Interviewer: The target is a DUF503 domain-containing protein from Eubacteriales.

Target sequence: MYIQAVKLTFKAEWVSSLKEKRMIVKGLISKASNKFNIAVAEVENQDIHTLITIGFCCISNSAVLCNSICDKVTDFLENNTDALLIETIREDDRLCESEF

Starting minibinder: NKKKKKEEKIKVIEELIEKAKKKAKKDLEEVEKILLKALKHSDKELRILIKALLKLLRFFGFDKKSKESAVDFAIKLMELAIKKLKQ

Here is the predicted structure of the unmutated complex.
């Protein structure tokens, strides 16, 4: 069983309030959660209305599939917002390599 | 029996989820305590999963204002592990 984690930071330059940002973040998280079997949440920068930092984690029996899902989730999040992806941090360590 | 071992692991994870829901609604540190306690009494394969969960919580960093979502995230991750064990 393989576990991979990604932390994405987006810059939403047009956003002028935390209320507006929270609606955008809630929508992104809901859409990603509905489309993929992942854990997903806003993990940092909650008080900064022009930054959105989303973390997600994928679990799979195949390392190749786990990487593919992480790539697809990243693309999905990018395509479902006007915010610009400015940073990607990936934990590429095999956190659980034995069949669990 | 491989099926029986999977069922035992699922039960342990379900207990951890229930403890997290009851004791750690807004406190990530309490989730970490629950996981660390379970680590001492788990078999090798379950210990590997619990260590991975602890590492992920530290990787994401969850700030003070994220603590409720961090607990929900940890619970969701444990639920995903159960799904994979049942496949």
């Amino acid at each position: 069983m393989y576990i991979q984690a990604v932390k994405l930071t987006f810059k939403a330059e047009w956003v002028s309030s935390l209320k507006e940002k929270r609606m955008i973040v809630k929508g992104l998280i809901s859409k990603a959660s509905n489309k993929f079997n992942i854990a997903v949440a806003e993990v940092e920068n909650q008080d900064i209305h022009t930054l959105i930092t989303i973390g997600f984690c994928c679990i799979s029996n195949s390392a190749v599939l786990c990487n593919s899902i992480c790539d697809k989730v990243t693309d999905f999040l990018e395509n479902n917002t006007d915010a610009l992806l400015i940073e990607t941090i990936r934990e590429d360590d095999r956190l659980c390599e034995s069949e669990f | 029996n491989k099926k029986k071992k999977k069922e035992e692991k699922i039960k342990v994870i379900e207990e951890l989820i229930e403890k997290a829901k009851k004791k750690a609604k807004k406190d990530l540190e309490e989730v970490e305590k629950i996981l660390l306690k379970a680590l001492k009494h788990s078999d090798k394969e379950l210990r590997i999963l619990i260590k991975a969960l602890l590492k992920l919580l530290r990787f994401f960093g969850f700030d003070k204002k994220s603590k409720e979502s961090a607990v929900d995230f940890a619970i969701k991750l444990m639920e995903l592990a159960i799904k994979k064990l049942k496949q």

Designer: All structures and effects on binding discussed here come from a prediction model, not from laboratory measurements.

Interviewer: What happens with Lys55→Met and Lys76→Pro in the binder?

Designer: The pair is predicted to be severely damaging. In the baseline, our best design so far, Lys55 forms a salt bridge with target Glu91 and touches Leu95, while Lys76 rests on target Ala39. The mutant has no reliable binding pose. Methionine removes a charge and proline may disrupt helix 4, so either could be responsible.

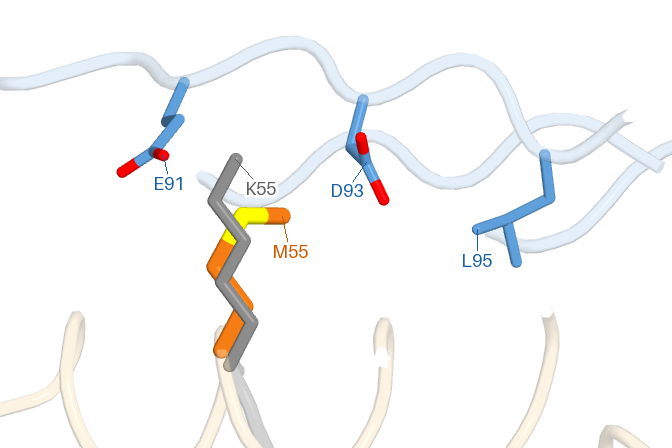
Lys55→Met near target Glu91, Asp93 and Leu95, with the old side chain gray, the new one orange and target residues blue. Each close-up shows one of several predicted models, with close polar atoms joined by dashes; only those that persist from model to model count as bonds in the text.

Interviewer: And Ile48→Leu, in helix 3?

Designer: It is predicted to be tolerated, with no real gain, so the baseline stays. Isoleucine only grazes target Cys96 and Ser98, and leucine makes no lasting contact. There seems little to lose here.

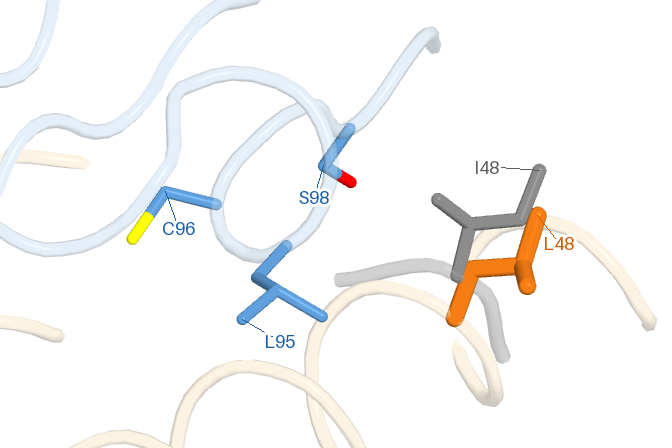
Ile48→Leu beside target Leu95, Cys96 and Ser98.

Interviewer: What about Ala52→Tyr with Leu80→His?

Designer: Together they are expected to reduce affinity sharply. Ala52 sits against target Leu95, and Leu80 covers target Asn37, Ile38, Ala39 and Ile59. The mutant cannot be placed with confidence. Tyrosine may crowd alanine's space, or polar histidine may suit that largely hydrophobic patch poorly.

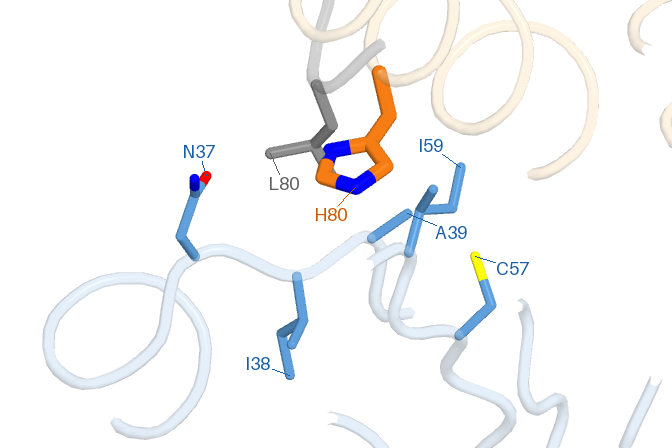
Leu80→His with target Asn37, Ile38, Ala39, Cys57 and Ile59.

Interviewer: How do Glu45→Asp and Lys76→Leu fare?

Designer: This mutant is predicted to be very damaging, again without a dependable pose. Glu45 merely brushes the target's tail, Ser98 to Phe100, and Lys76 lies on target Ala39. Those modest contacts don't explain so large a loss.

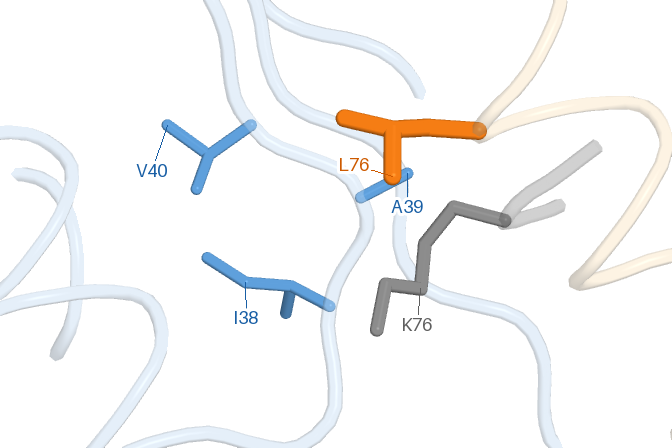
Lys76→Leu near target Ile38, Ala39 and Val40.

Interviewer: Suppose we make Phe60→Met and Lys83→Gln?

Designer: That is expected to enhance affinity greatly, and both edits enter the baseline. Methionine, in helix 3, keeps phenylalanine's contacts with target Ala5, Val43, Gly55 and Phe56. Lys83 hardly reaches target Asn37, whereas glutamine hydrogen-bonds to it. Nearby, binder Phe59 picks up target Val6, and binder Phe62 picks up Ala41, though a few other contacts lapse. A flexible methionine may settle better against the target's strands, but its share cannot be separated from the new bond's.

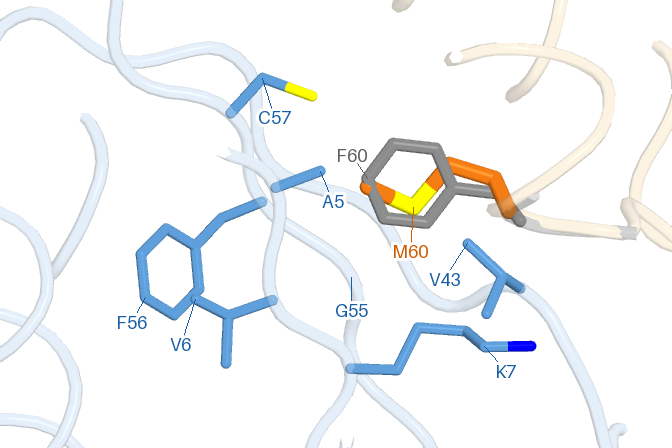
Phe60→Met among target Ala5, Val43, Gly55 and Phe56.

Interviewer: What does Lys84→Ala do?

Designer: It is predicted to be advantageous and is carried forward. Lysine lies against target Ile59 and Ser60. Alanine instead touches target Met1, and its backbone hydrogen-bonds to target Asn61. A small side chain probably lets the end of helix 4 nestle closer.

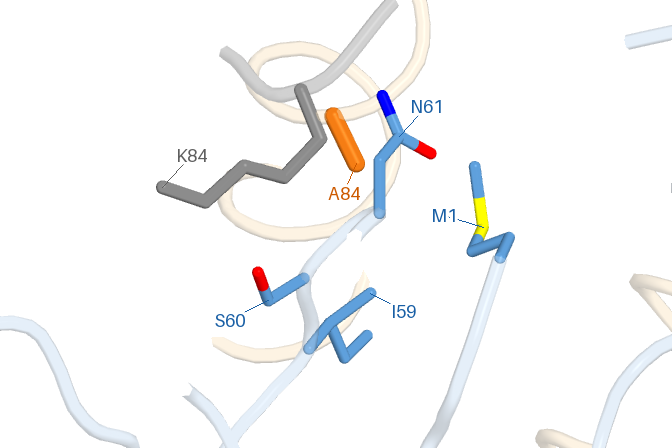
Lys84→Ala near target Met1, Ile59, Ser60 and Asn61.

Interviewer: And Leu49→Tyr with Leu53→Arg?

Designer: Affinity is expected to fall steeply, so neither is kept. Position 49 trades target Leu95 for Phe100. Leu53 only skims target Ile3 and Ile59, while arginine forms a salt bridge with target Glu97. The binder's first helix also gains contacts with the target's tail. Perhaps that tail is a poor anchor, or arginine sits badly beside hydrophobic residues.

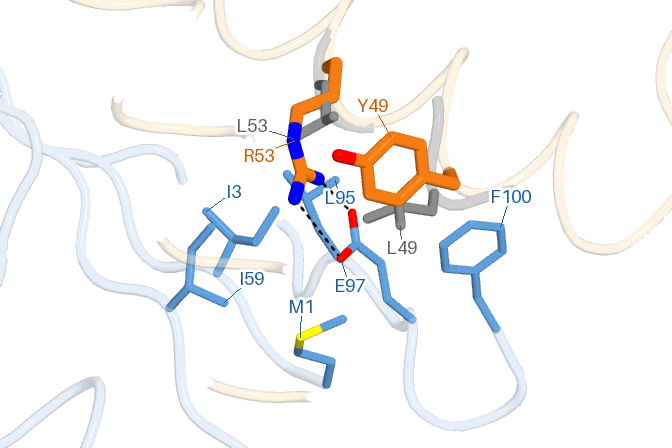
Leu49→Tyr and Leu53→Arg with target Ile3, Ile59, Leu95, Glu97 and Phe100.

Interviewer: What comes of Lys2→Ser and Leu49→Ile?

Designer: Predicted affinity is essentially unchanged, and the baseline stands. Lys2 scarcely meets target Glu99, and serine has no stable partner. Position 49 shifts from target Leu95 to Met1, plausibly exchanging one hydrophobic contact for another.

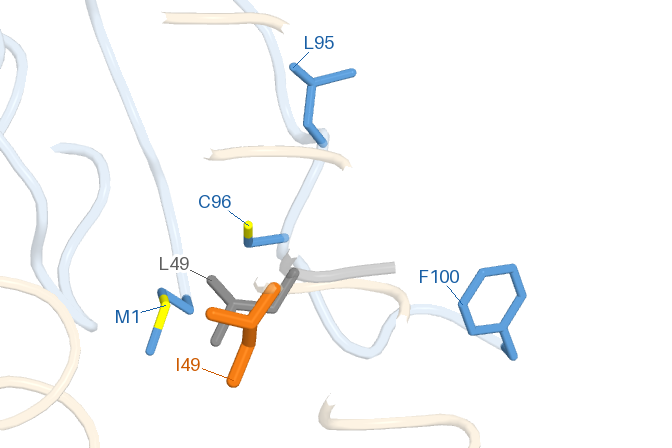
Leu49→Ile near target Met1, Leu95, Cys96 and Phe100.

Interviewer: How about Leu49→Asn and Leu80→Asn?

Designer: The prediction is that they are highly damaging. Asn49 keeps only a faint touch on target Leu95 and Cys96. Asn80 hydrogen-bonds to the backbone of target Asn37 but gives up leucine's packing, and binder Ala84 loses its bond to target Asn61. The new bond probably cannot repay the hydrophobic contact lost at these sites.

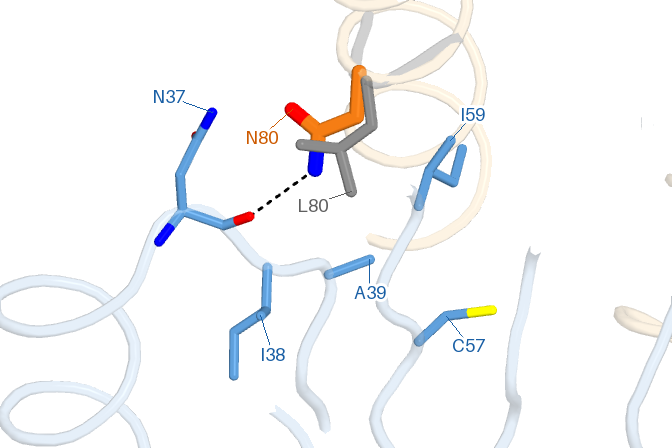
Leu80→Asn with target Asn37, Ile38, Ala39 and Ile59.

Interviewer: What of Ile48→Lys?

Designer: It is predicted to be tolerated, but offers no reason to keep it. In this baseline isoleucine leans on target Leu95 and Cys96. Lysine holds no steady contact, while binder Lys55 takes up Leu95. With the leucine result, this suggests position 48 contributes little.

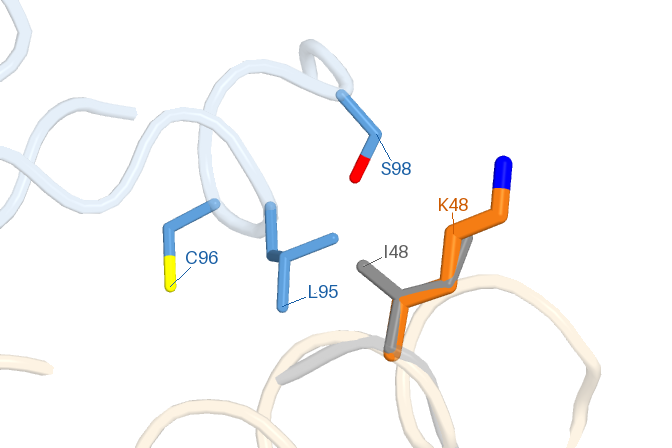
Ile48→Lys beside target Leu95, Cys96 and Ser98.

Interviewer: And Gly61→Ile with Phe62→Tyr, in the loop after helix 3?

Designer: We expect them to reduce affinity substantially, so both are dropped. Glycine lightly touches target Val43 and Glu44, and isoleucine finds no consistent partner. Phe62 presses on target Ala41 and Val43, but tyrosine only grazes Val43. The turn may need glycine's backbone freedom, or the added hydroxyl may not fit.

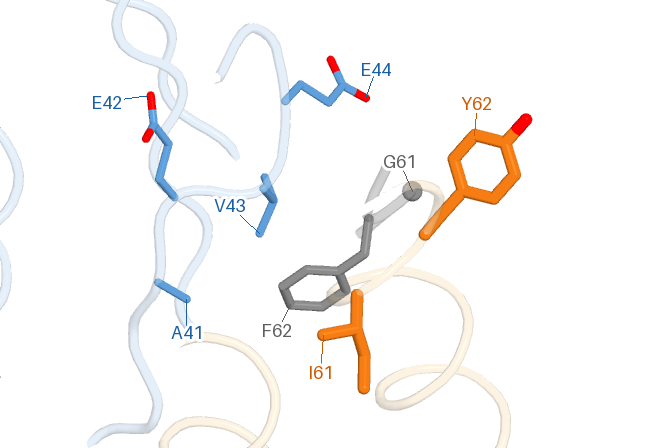
Gly61→Ile and Phe62→Tyr near target Ala41, Glu42, Val43 and Glu44.

Interviewer: What does Gln87→Ser change?

Designer: It is predicted to be neutral, leaving the baseline as it is. Glutamine just reaches target Asn61, and serine hydrogen-bonds to it. At the binder's tip, such a bond may be worth little more than one to water.

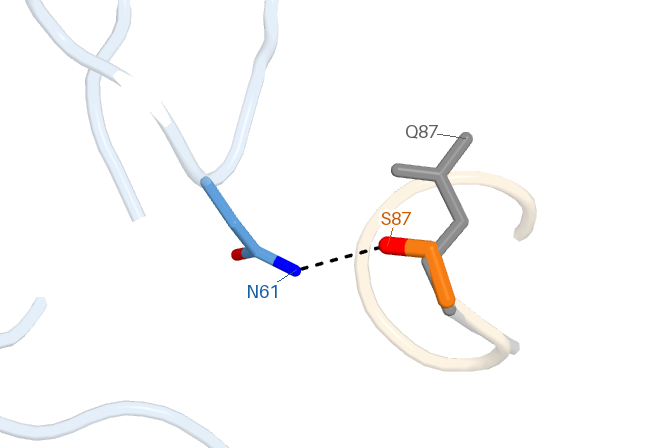
Gln87→Ser beside target Asn61.

Interviewer: How does the mutant with Leu80→Phe and Ala84→Ile behave?

Designer: A large drop in affinity is expected, and it is set aside. Phenylalanine retains target Asn37 and Ile59 but loses Ile38 and Ala39. Isoleucine meets target Ile59, abandoning alanine's contact with Met1 and the bond to Asn61. The extra bulk at either position may prop helix 4 away.

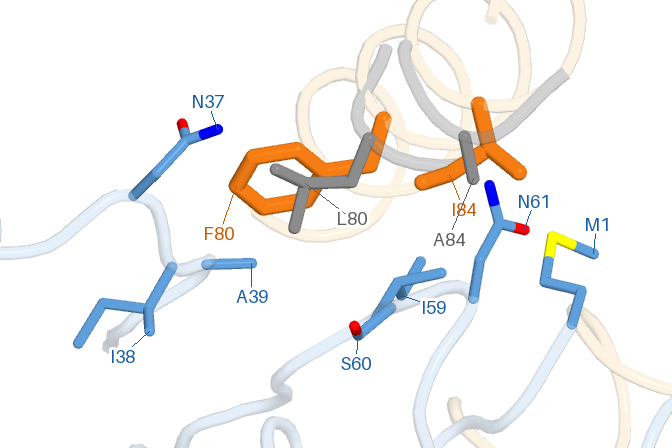
Leu80→Phe and Ala84→Ile with target Met1, Asn37, Ile38, Ala39, Ile59 and Asn61.

Interviewer: And Glu45→Ser with Phe73→Thr?

Designer: That combination is predicted to be strongly damaging and is not retained. Position 45 moves from target Phe100 to Glu99. Phe73, in helix 4, lies across target Ala39, Val40 and Phe56, whereas threonine hardly reaches the surface. Binder Asp63 and Ser66 also lose their hydrogen bonds to the backbone of target Val43. Losing the ring seems the likelier cause, though it isn't isolated.

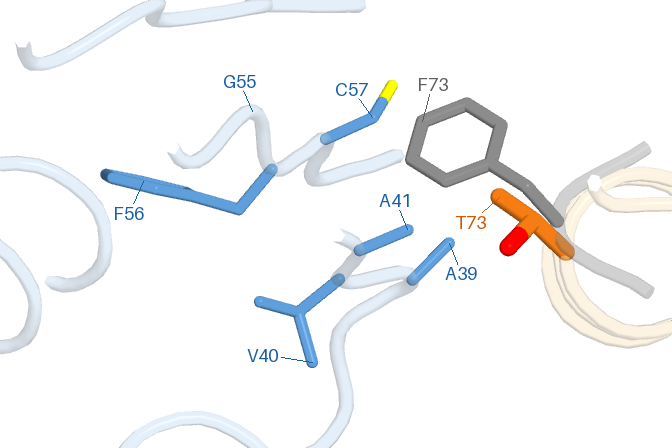
Phe73→Thr over target Ala39, Val40, Ala41 and Phe56.

Interviewer: What about Leu56→Val and Ser66→Gln?

Designer: They are expected to enhance affinity, and both join the baseline. Leu56 touches target Ile3 and Cys57, while valine keeps only Cys57. Ser66 hydrogen-bonds to target Gln46 and the Val43 backbone, whereas glutamine simply rests against Gln46. Binder Lys55 gains packing against target Glu91. With both edited positions losing interactions, the contacts don't readily explain the gain.

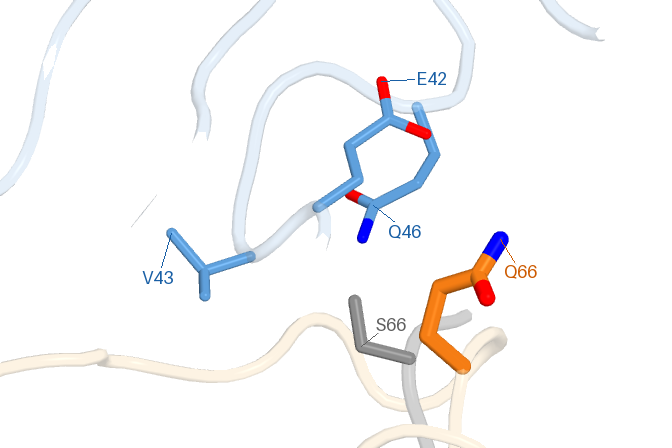
Ser66→Gln near target Glu42, Val43 and Gln46.

Interviewer: And Lys76→Arg with Leu85→Ile?

Designer: These are predicted to be tolerated, without improving on the baseline. Lys76 by now hydrogen-bonds to target Asn37 and lies along Ile38 and Ala39. Arginine keeps Asn37 and Ala39 and bonds to the Ile38 backbone, so it appears to do a similar job. Isoleucine loosens Leu85's contact with target Met1.

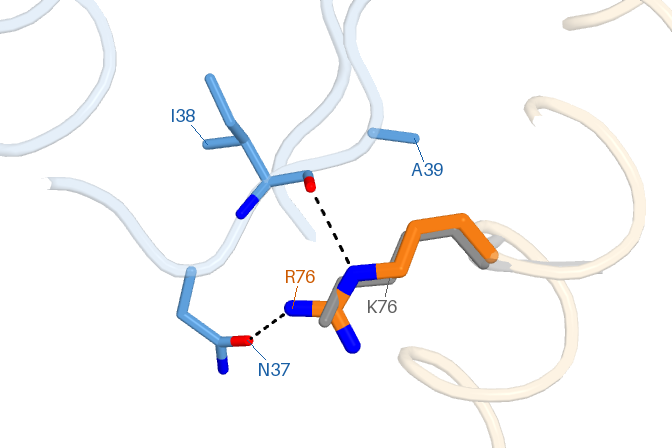
Lys76→Arg with target Asn37, Ile38 and Ala39.

Interviewer: Which design comes out best overall?

Designer: The one carrying Phe60→Met, Lys83→Gln, Lys84→Ala, Leu56→Val and Ser66→Gln. Its modelled interface is confident, and its predicted affinity is far above the starting design's.

Final sequence: NKKKKKEEKIKVIEELIEKAKKKAKKDLEEVEKILLKALKHSDKELRILIKALLKVLRFMGFDKKQKESAVDFAIKLMELAIQALKQ

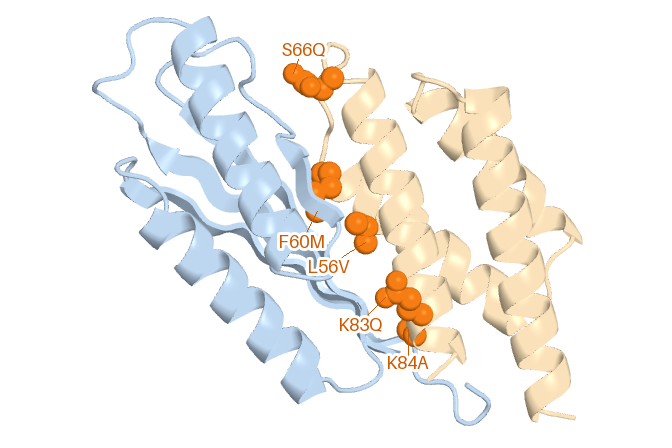
The final complex, with the target pale blue, the binder pale orange and side chains that differ from the start as orange spheres.

Interviewer: What does this target want from a binder?

Designer: The predictions favor hydrophobic side chains fitted closely to its strands. From helix 3 and the following loop, Phe59, Met60 and Phe62 cover the region around target Ala5 and Val43, Val56 meets Cys57, and Leu49 and Ala52 meet Leu95. From helix 4, aromatic Phe73 covers target Ala39 to Ala41, while Leu77 and Leu80 reach Ile59.

Around that core, they favor a small residue at binder position 84, a long hydrogen-bond donor at 76 and glutamine at 83, the last two facing target Asn37. Binder Lys55 and Lys65 pair with target Asp93 and Asp47. Position 48 is permissive.

They disfavor polar replacements at 49, 73 and 80, extra bulk at 52, 80 and 84, proline or leucine at 76, and altering the Gly61–Phe62 turn, although each of those warnings rests on paired edits. An added salt bridge or hydrogen bond is no assurance of better predicted binding, especially when hydrophobic packing is lost with it.